# Mutations in a minibinder against a polymerase beta nucleotidyltransferase domain-containing protein

The target is a polymerase beta nucleotidyltransferase domain-containing protein from the Parcubacteria group.

Target sequence: MITNEQKNKIAEIAKRHKLALVVLFGSQATGHTHRRSDVDIGYVADKEIDYRENYEISMEMARIFKNPDVELVNIYNVAPDFKKQIADTGIVLYDGNESVFDLFKIHANRIYMETKSLRDYRLTYIKSFLQRYAQ

Starting binder sequence: SKKEIKKEGIEALKKAFEMMNDFNGGANKDIYDRVFEILKEAIENGEDLQEVIDSLKDEISDELLEALRYFASLYKAKQ

In silico complex, binder last:
Amino acid sequence: MITNEQKNKIAEIAKRHKLALVVLFGSQATGHTHRRSDVDIGYVADKEIDYRENYEISMEMARIFKNPDVELVNIYNVAPDFKKQIADTGIVLYDGNESVFDLFKIHANRIYMETKSLRDYRLTYIKSFLQRYAQ
Amino acid sequence: SKKEIKKEGIEALKKAFEMMNDFNGGANKDIYDRVFEILKEAIENGEDLQEVIDSLKDEISDELLEALRYFASLYKAKQ
Repeated sequence: MITNEQKNKIAEIAKRHKLALVVLFGSQATGHTHRRSDVDIGYVADKEIDYRENYEISMEMARIFKNPDVELVNIYNVAPDFKKQIADTGIVLYDGNESVFDLFKIHANRIYMETKSLRDYRLTYIKSFLQRYAQ
Repeated sequence: SKKEIKKEGIEALKKAFEMMNDFNGGANKDIYDRVFEILKEAIENGEDLQEVIDSLKDEISDELLEALRYFASLYKAKQ
């Protein structure tokens, strides 16, 4: 459960690092966590966040969530299947102009629809490979 | 043997994740690596693989969930 104090700290981090969106996704939504569940943080930024700045943001988030295992990812850089999952289940922690997540959801749903045939083929290919393991 | 079935299962799962990474150029590498390690540990510890996979449903895509459920059914049949 994210408190108002935590949301304020996240907003301060986002403004300092020029993040347009911060979204929580992954295991924190269900309570069915593995013991070593990460805190999955997605972001949108108009600038590149290099490895050093990614680490700095991750450390700040780890303090807020009291969990050292923070994964920080640019949600526009993940594959369409994961974009769809984030769009469907993500919890907005900060949205700089109240529309960034809505725009991401439109993008994610469009590319998910556009890639269906390719994703279906790839899933069938993986399942066929796995079937050979069973033989 | 039980040990060989675990080893073969882990190797099949590892190869499947490598193939999926190849499909998307590593775009989902971080989540795939984490899920693989969770499932590898579950196999090594003899955990119920279906339960572990179902606990991940909100962290992974529907396509990955379907692939992993399929793997778990095949793994269970070899037990």

All complexes described here are computed models, and all binding outcomes are predictions rather than measurements.

## The target's C-terminal helix and the surface around its F82

Round 1 tests F71I in binder helix 4, where phenylalanine packs against target L130 and Y133. The predicted verdict is that this mutation strongly destabilizes binding, so the starting design remains the parent sequence. Isoleucine keeps L130 but loses Y133, and binder A16 shifts from target F129 to L130. An aromatic ring probably spans this surface better than a shorter, branched side chain.

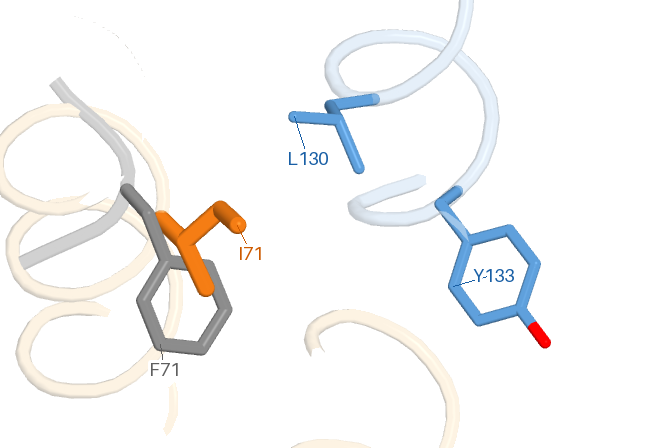
Binder mutation F71I beside target L130 and Y133, with the old side chain in gray, the new one in orange and target residues in blue. In every panel, a dashed line is a polar contact in that particular model; some don't hold up in repeat predictions, and the text doesn't count them.

Round 2 introduces Y70E at the neighboring position, whose tyrosine lies against target K127 and L130. With this mutation, the complex is expected to be much less stable than with the parent sequence. Glutamate forms a salt bridge with K127 but gives up the packing. An exposed charge pair seems a poor exchange for a ring that covers nonpolar surface.

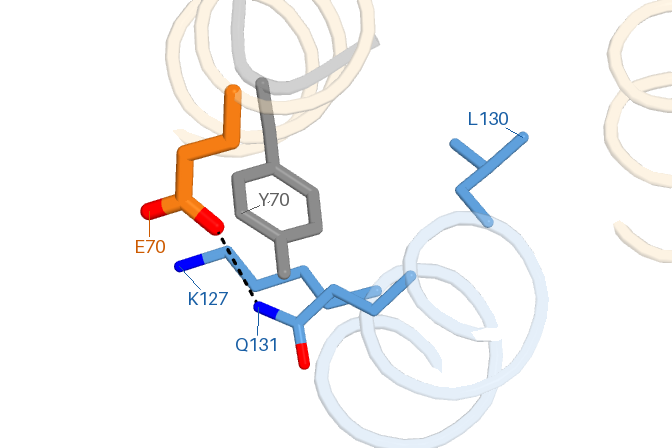
Binder mutation Y70E with target K127, L130 and Q131.

In round 3, I31T replaces a helix 2 isoleucine that rests on target F82. The mutation is predicted to disfavor binding and is dropped. Threonine only grazes target E71 and F82, and binder N28 loses its hydrogen bond to the backbone of target A79. The smaller, more polar side chain is probably a weaker partner for the phenyl ring.

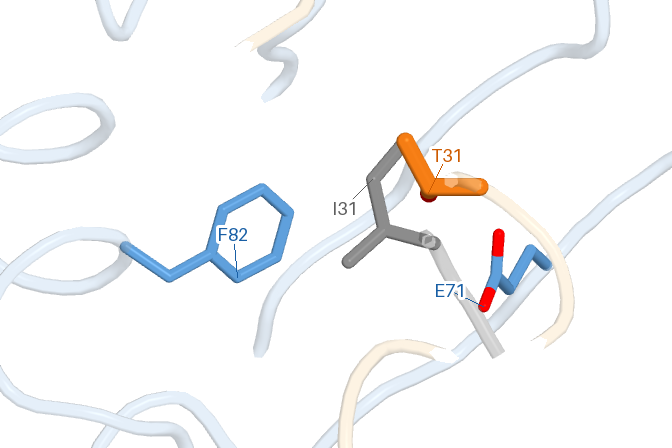
Binder mutation I31T with target E71 and F82.

Round 4 evaluates Y70F, returning to the tyrosine on target K127 and L130. The resulting binder is predicted to be about as tight as the parent sequence, which is retained. Phenylalanine preserves both contacts and also reaches target Q131. Taken with Y70E, this suggests that the ring matters and its hydroxyl is dispensable.

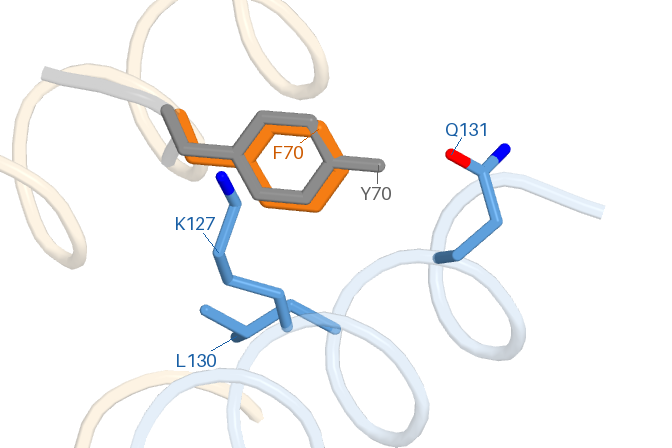
Binder mutation Y70F with target K127, L130 and Q131.

Round 5 makes M20I in helix 1, where methionine contacts target I126. The change is computed to destabilize binding and is not kept. Isoleucine still touches I126, but contacts fade elsewhere, including the hydrogen bond from binder N28 to target D81. Its rigid, branched shape may seat the helix differently from flexible methionine.

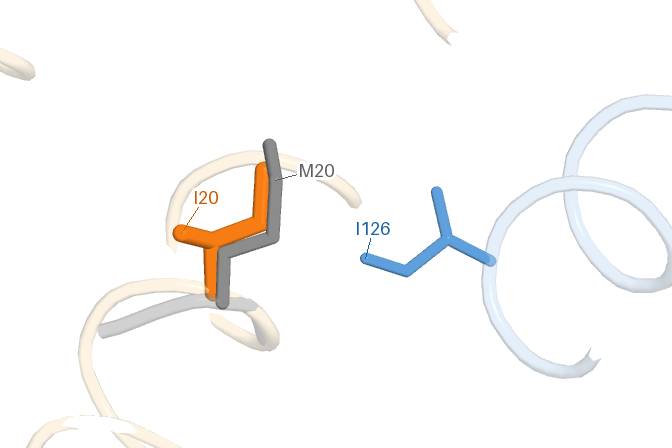
Binder mutation M20I with target I126.

Round 6 tests N28W in helix 2. The asparagine hydrogen-bonds to target D81 and the A79 backbone, and packs against target A79 and F82. If the binder acquires tryptophan here, the modeled complex is less stable, so the parent sequence stands. Only the F82 contact survives, and binder A27 loses target V78 and A79. The site appears to suit a compact hydrogen-bonding group better than a bulky ring.

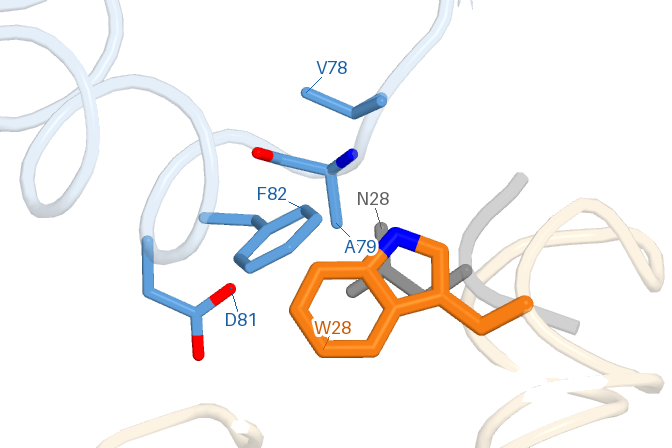
Binder mutation N28W with target V78, A79, D81 and F82.

## The rim at target Y133 and the helix leading to it

Round 7 introduces I5T early in helix 1, where isoleucine only brushes target Y133. Its predicted influence on binding is neutral, and it is not carried forward. Threonine makes no persistent target contact, suggesting that the original touch contributes little.

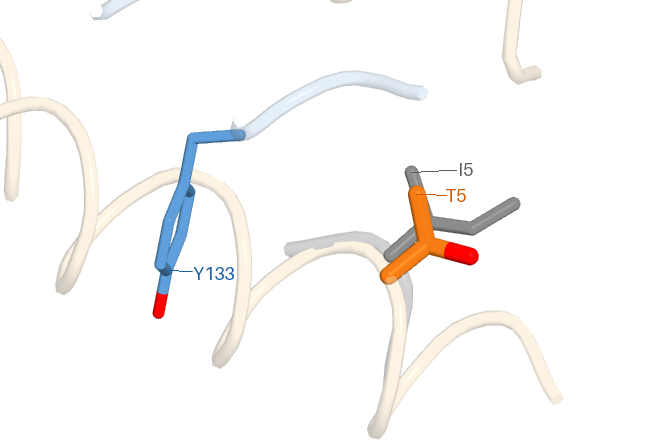
Binder mutation I5T with target Y133.

Round 8 evaluates Y75A in helix 4, at a tyrosine that also only skims target Y133. This variant is predicted to bind far more loosely than the parent sequence and is discarded. Alanine has no lasting target contact, and the pairings of binder A16 with target F129 and binder N28 with target D81 disappear. So slight a direct contact does not explain the penalty; the tyrosine may support the binder's own helix packing.

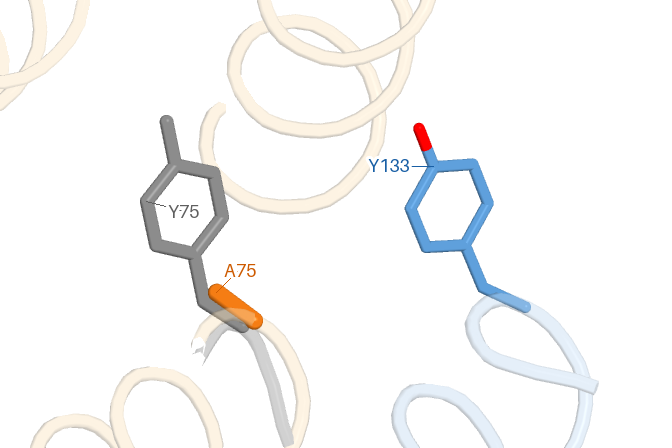
Binder mutation Y75A with target Y133.

In round 9, M19Y replaces a helix 1 methionine nestled against target Y125, I126 and F129. The prediction is a strong destabilization of binding, and methionine stays. Tyrosine trades F129 for target R122, while binder F23 loses its packing on target Y125 and I126 and its backbone hydrogen bond to R122. The rigid ring probably displaces this neighbor from a site that a flexible chain can share.

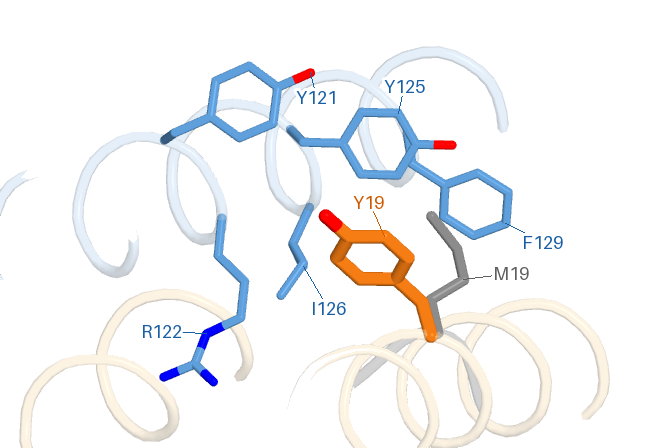
Binder mutation M19Y with target Y121, R122, Y125, I126 and F129.

Round 10 tests E66S in helix 4, where glutamate lies against target L123 and forms a salt bridge with target K127. With serine, the complex is expected to be about as stable as before, and the parent sequence is unchanged. Serine loses L123 but hydrogen-bonds to K127, so a neutral polar contact appears sufficient here.

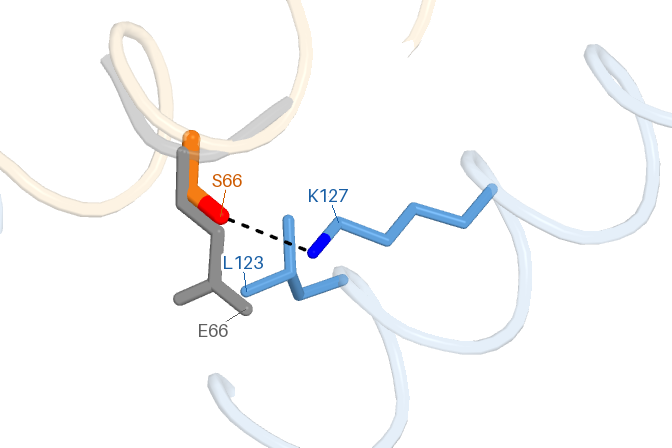
Binder mutation E66S with target L123 and K127.

Round 11 makes F71G, removing the ring that packs against target L130 and Y133. The mutation is predicted to disfavor binding and is rejected. Glycine scarcely reaches L130 and, like isoleucine, misses Y133, again pointing to the value of the ring. The penalty is milder than in round 1, perhaps because binder K78 gains packing and a backbone hydrogen bond at target A134.

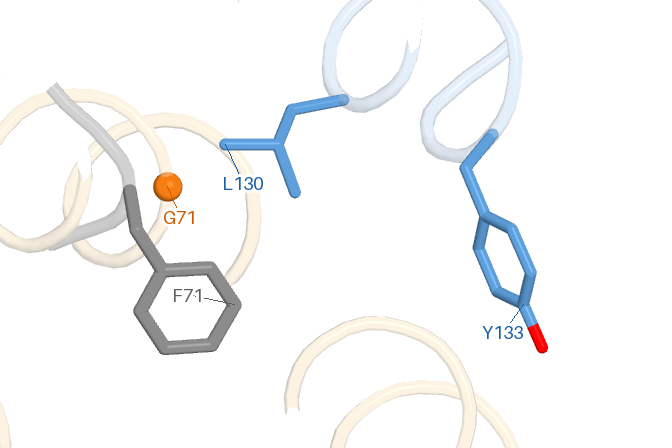
Binder mutation F71G with target L130 and Y133.

## The target's N77–A79 loop and polar surfaces

Round 12 evaluates A27L in helix 2, where alanine touches target V78 and A79. The resulting binder is predicted to be tighter than the parent sequence, and it becomes the new parent. Leucine keeps both contacts and extends to target N77. The larger nonpolar side chain likely covers loop surface that alanine leaves exposed.

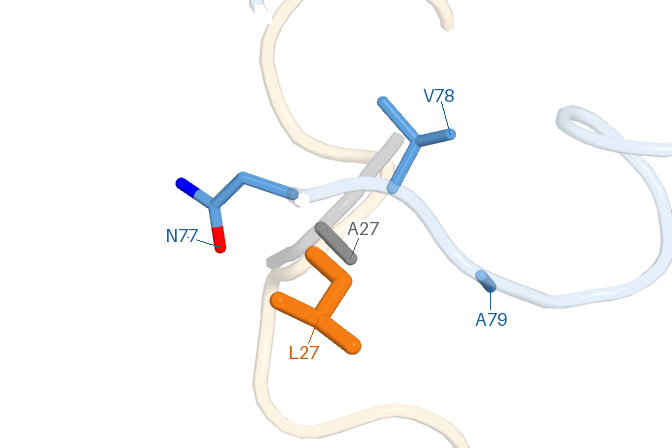
Binder mutation A27L with target N77, V78 and A79.

Round 13 introduces E63K in helix 4. The glutamate packs against and hydrogen-bonds to target Y112 and forms a salt bridge with target R119, although it lies near the like-charged target D81. The computed verdict is strongly destabilizing for binding, so the A27L parent stands. Lysine instead pairs with target D120 and touches target L123, while binder N28 loses its hydrogen bond to D81. The Y112 and R119 interactions apparently outweigh any repulsion from D81.

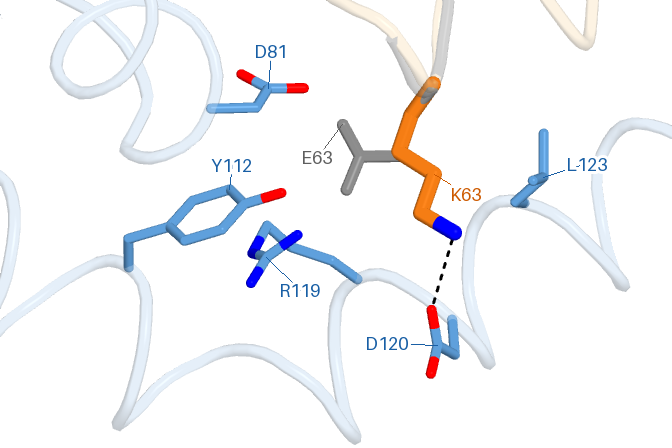
Binder mutation E63K with target D81, Y112, R119, D120 and L123.

Round 14 tests E59D in helix 3. In the current parent, glutamate hydrogen-bonds to target S27, H34 and S37, packs against S27 and H34, and sits near the acidic target D40. With aspartate, the complex is predicted to be more stable, and E59D joins A27L in the parent sequence. Aspartate gives up the S37 bond and H34 packing, but keeps the other hydrogen bonds and adds one to the S27 backbone. It remains close to D40, so the gain probably comes from a better placed, less mobile carboxylate.

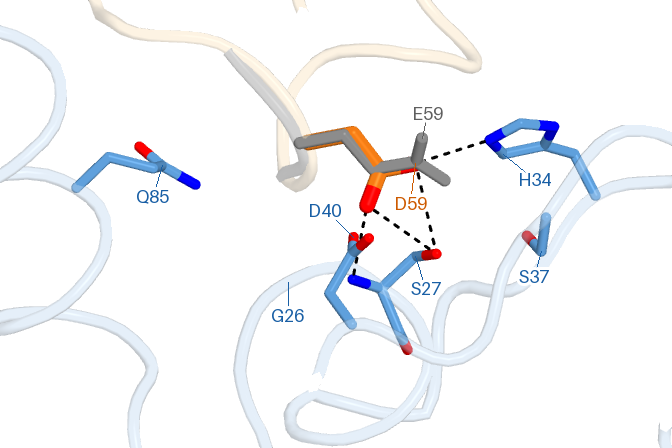
Binder mutation E59D with target G26, S27, H34, S37, D40 and Q85.

## The target's aromatic side chains

Round 15 repeats F71I on the parent carrying A27L and E59D, in which phenylalanine still contacts target L130 and Y133. The mutation is predicted to disfavor binding, though less severely than in round 1, and is set aside. Isoleucine again keeps only L130, and binder A16 again moves from target F129 to L130. The preference for the ring thus appears to hold in both backgrounds.

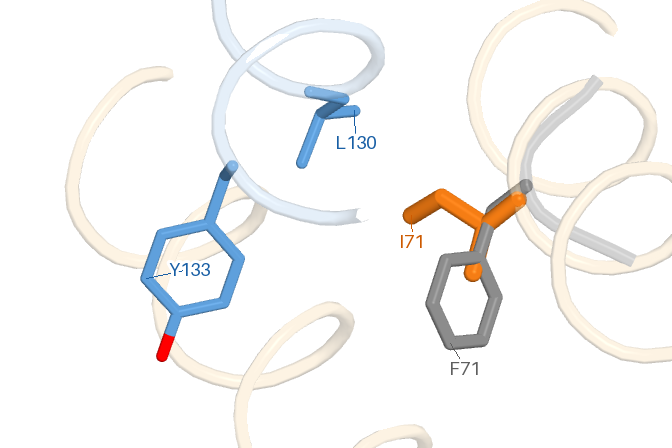
Binder mutation F71I with target L130 and Y133.

Round 16 evaluates I60L in the loop between binder helices 3 and 4, where isoleucine lightly touches target Q85. Predicted binding is about as tight as for the parent sequence, which is kept. Leucine grazes target F82 and Q85, and binder N28, S61 and L64 gain packing on F82. These extra contacts bring no clear benefit, and either aliphatic side chain seems acceptable.

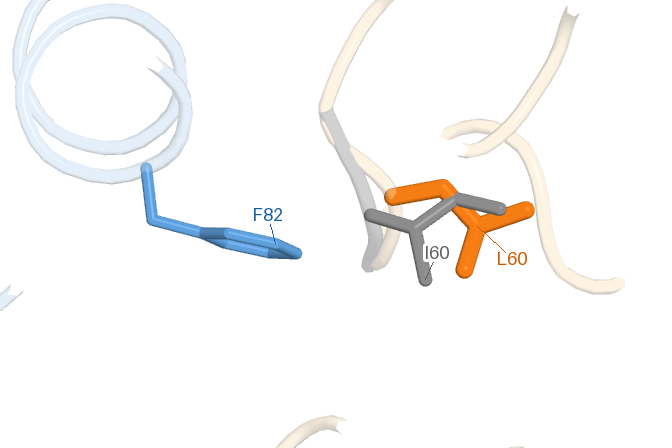
Binder mutation I60L with target F82.

In round 17, L56F replaces a helix 3 leucine that packs against target H34. The modeled effect on binding is destabilizing, and leucine is retained. Phenylalanine still meets H34, and binder N28, I60 and S61 gain contact with target F82. The contacts do not account for this result, although the larger ring may fit poorly among the binder's helices.

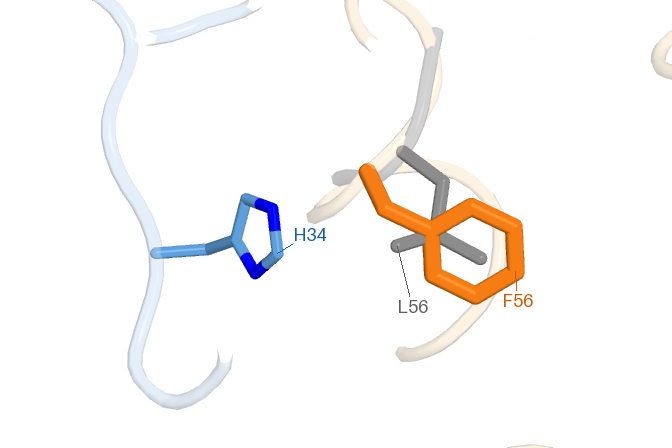
Binder mutation L56F with target H34.

Round 18 tests S55G at the adjacent position, whose serine also rests on target H34. With glycine, the complex is expected to be roughly as stable as before, and the parent sequence is unchanged. Glycine makes only glancing contact with target H32 and H34, which suggests that the serine side chain contributes little.

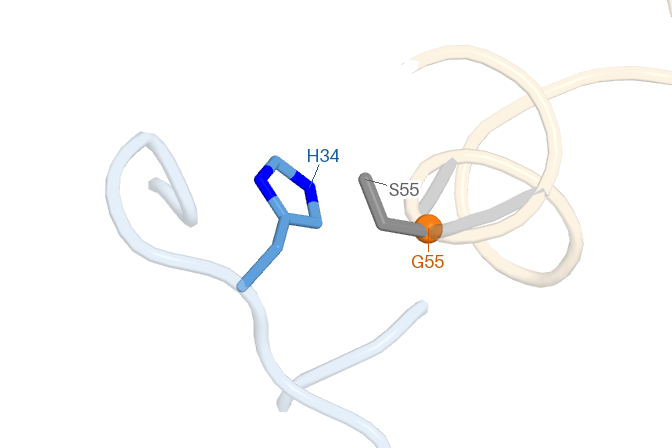
Binder mutation S55G with target H34.

Round 19 introduces F23I in helix 1, where phenylalanine packs against target R122, Y125 and I126 and makes a backbone hydrogen bond to R122. The mutation is predicted to disfavor binding and is not adopted. Isoleucine keeps the hydrogen bond and the R122 and I126 packing but loses Y125. As at binder position 71, a ring seems needed to reach a target tyrosine.

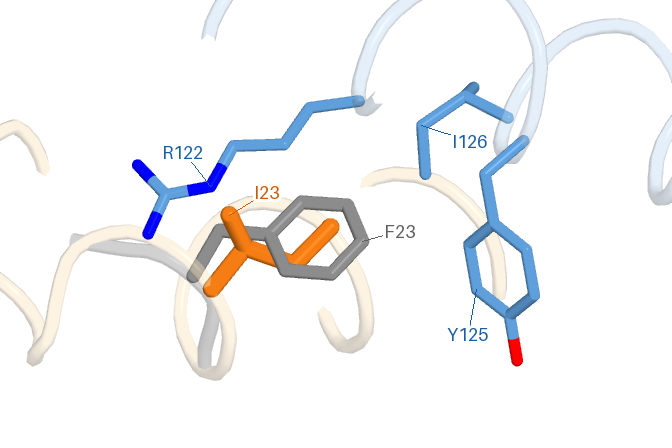
Binder mutation F23I with target R122, Y125 and I126.

## The assembled interface

The best design carries A27L and E59D. It is predicted to bind far better than the starting design, and its interface is modeled with confidence.

Final binder sequence: SKKEIKKEGIEALKKAFEMMNDFNGGLNKDIYDRVFEILKEAIENGEDLQEVIDSLKDDISDELLEALRYFASLYKAKQ

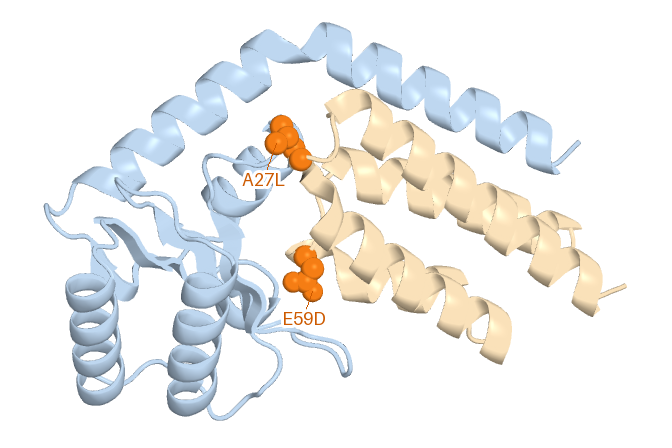
The whole final complex, with the target in pale blue, the binder in pale orange and the side chains that differ from the start as orange spheres.

Against the target's C-terminal helix, the predictions favor a closely fitted nonpolar face. The binder supplies methionines at 19 and 20, phenylalanines at 23 and 71, and tyrosine or phenylalanine at 70, together covering target Y125, I126, F129, L130 and Y133. Binder Y75 is also worth keeping despite its marginal contact.

Along target N77 to F82, the predictions favor leucine over alanine at binder position 27, a hydrogen-bonding asparagine at 28 and a hydrophobic isoleucine at 31. Among the polar contacts, they favor aspartate at binder position 59 for target S27 and H34, and glutamate at 63 for target Y112 and R119. Binder positions 5, 55, 60 and 66 tolerate the substitutions tried.

The models argue against removing the binder's aromatic rings, placing bulky rings at 19, 28 or 56, introducing a branched side chain at 20, or reversing the charge at 63. A new salt bridge is not expected to compensate when it costs well-fitted packing or existing hydrogen bonds.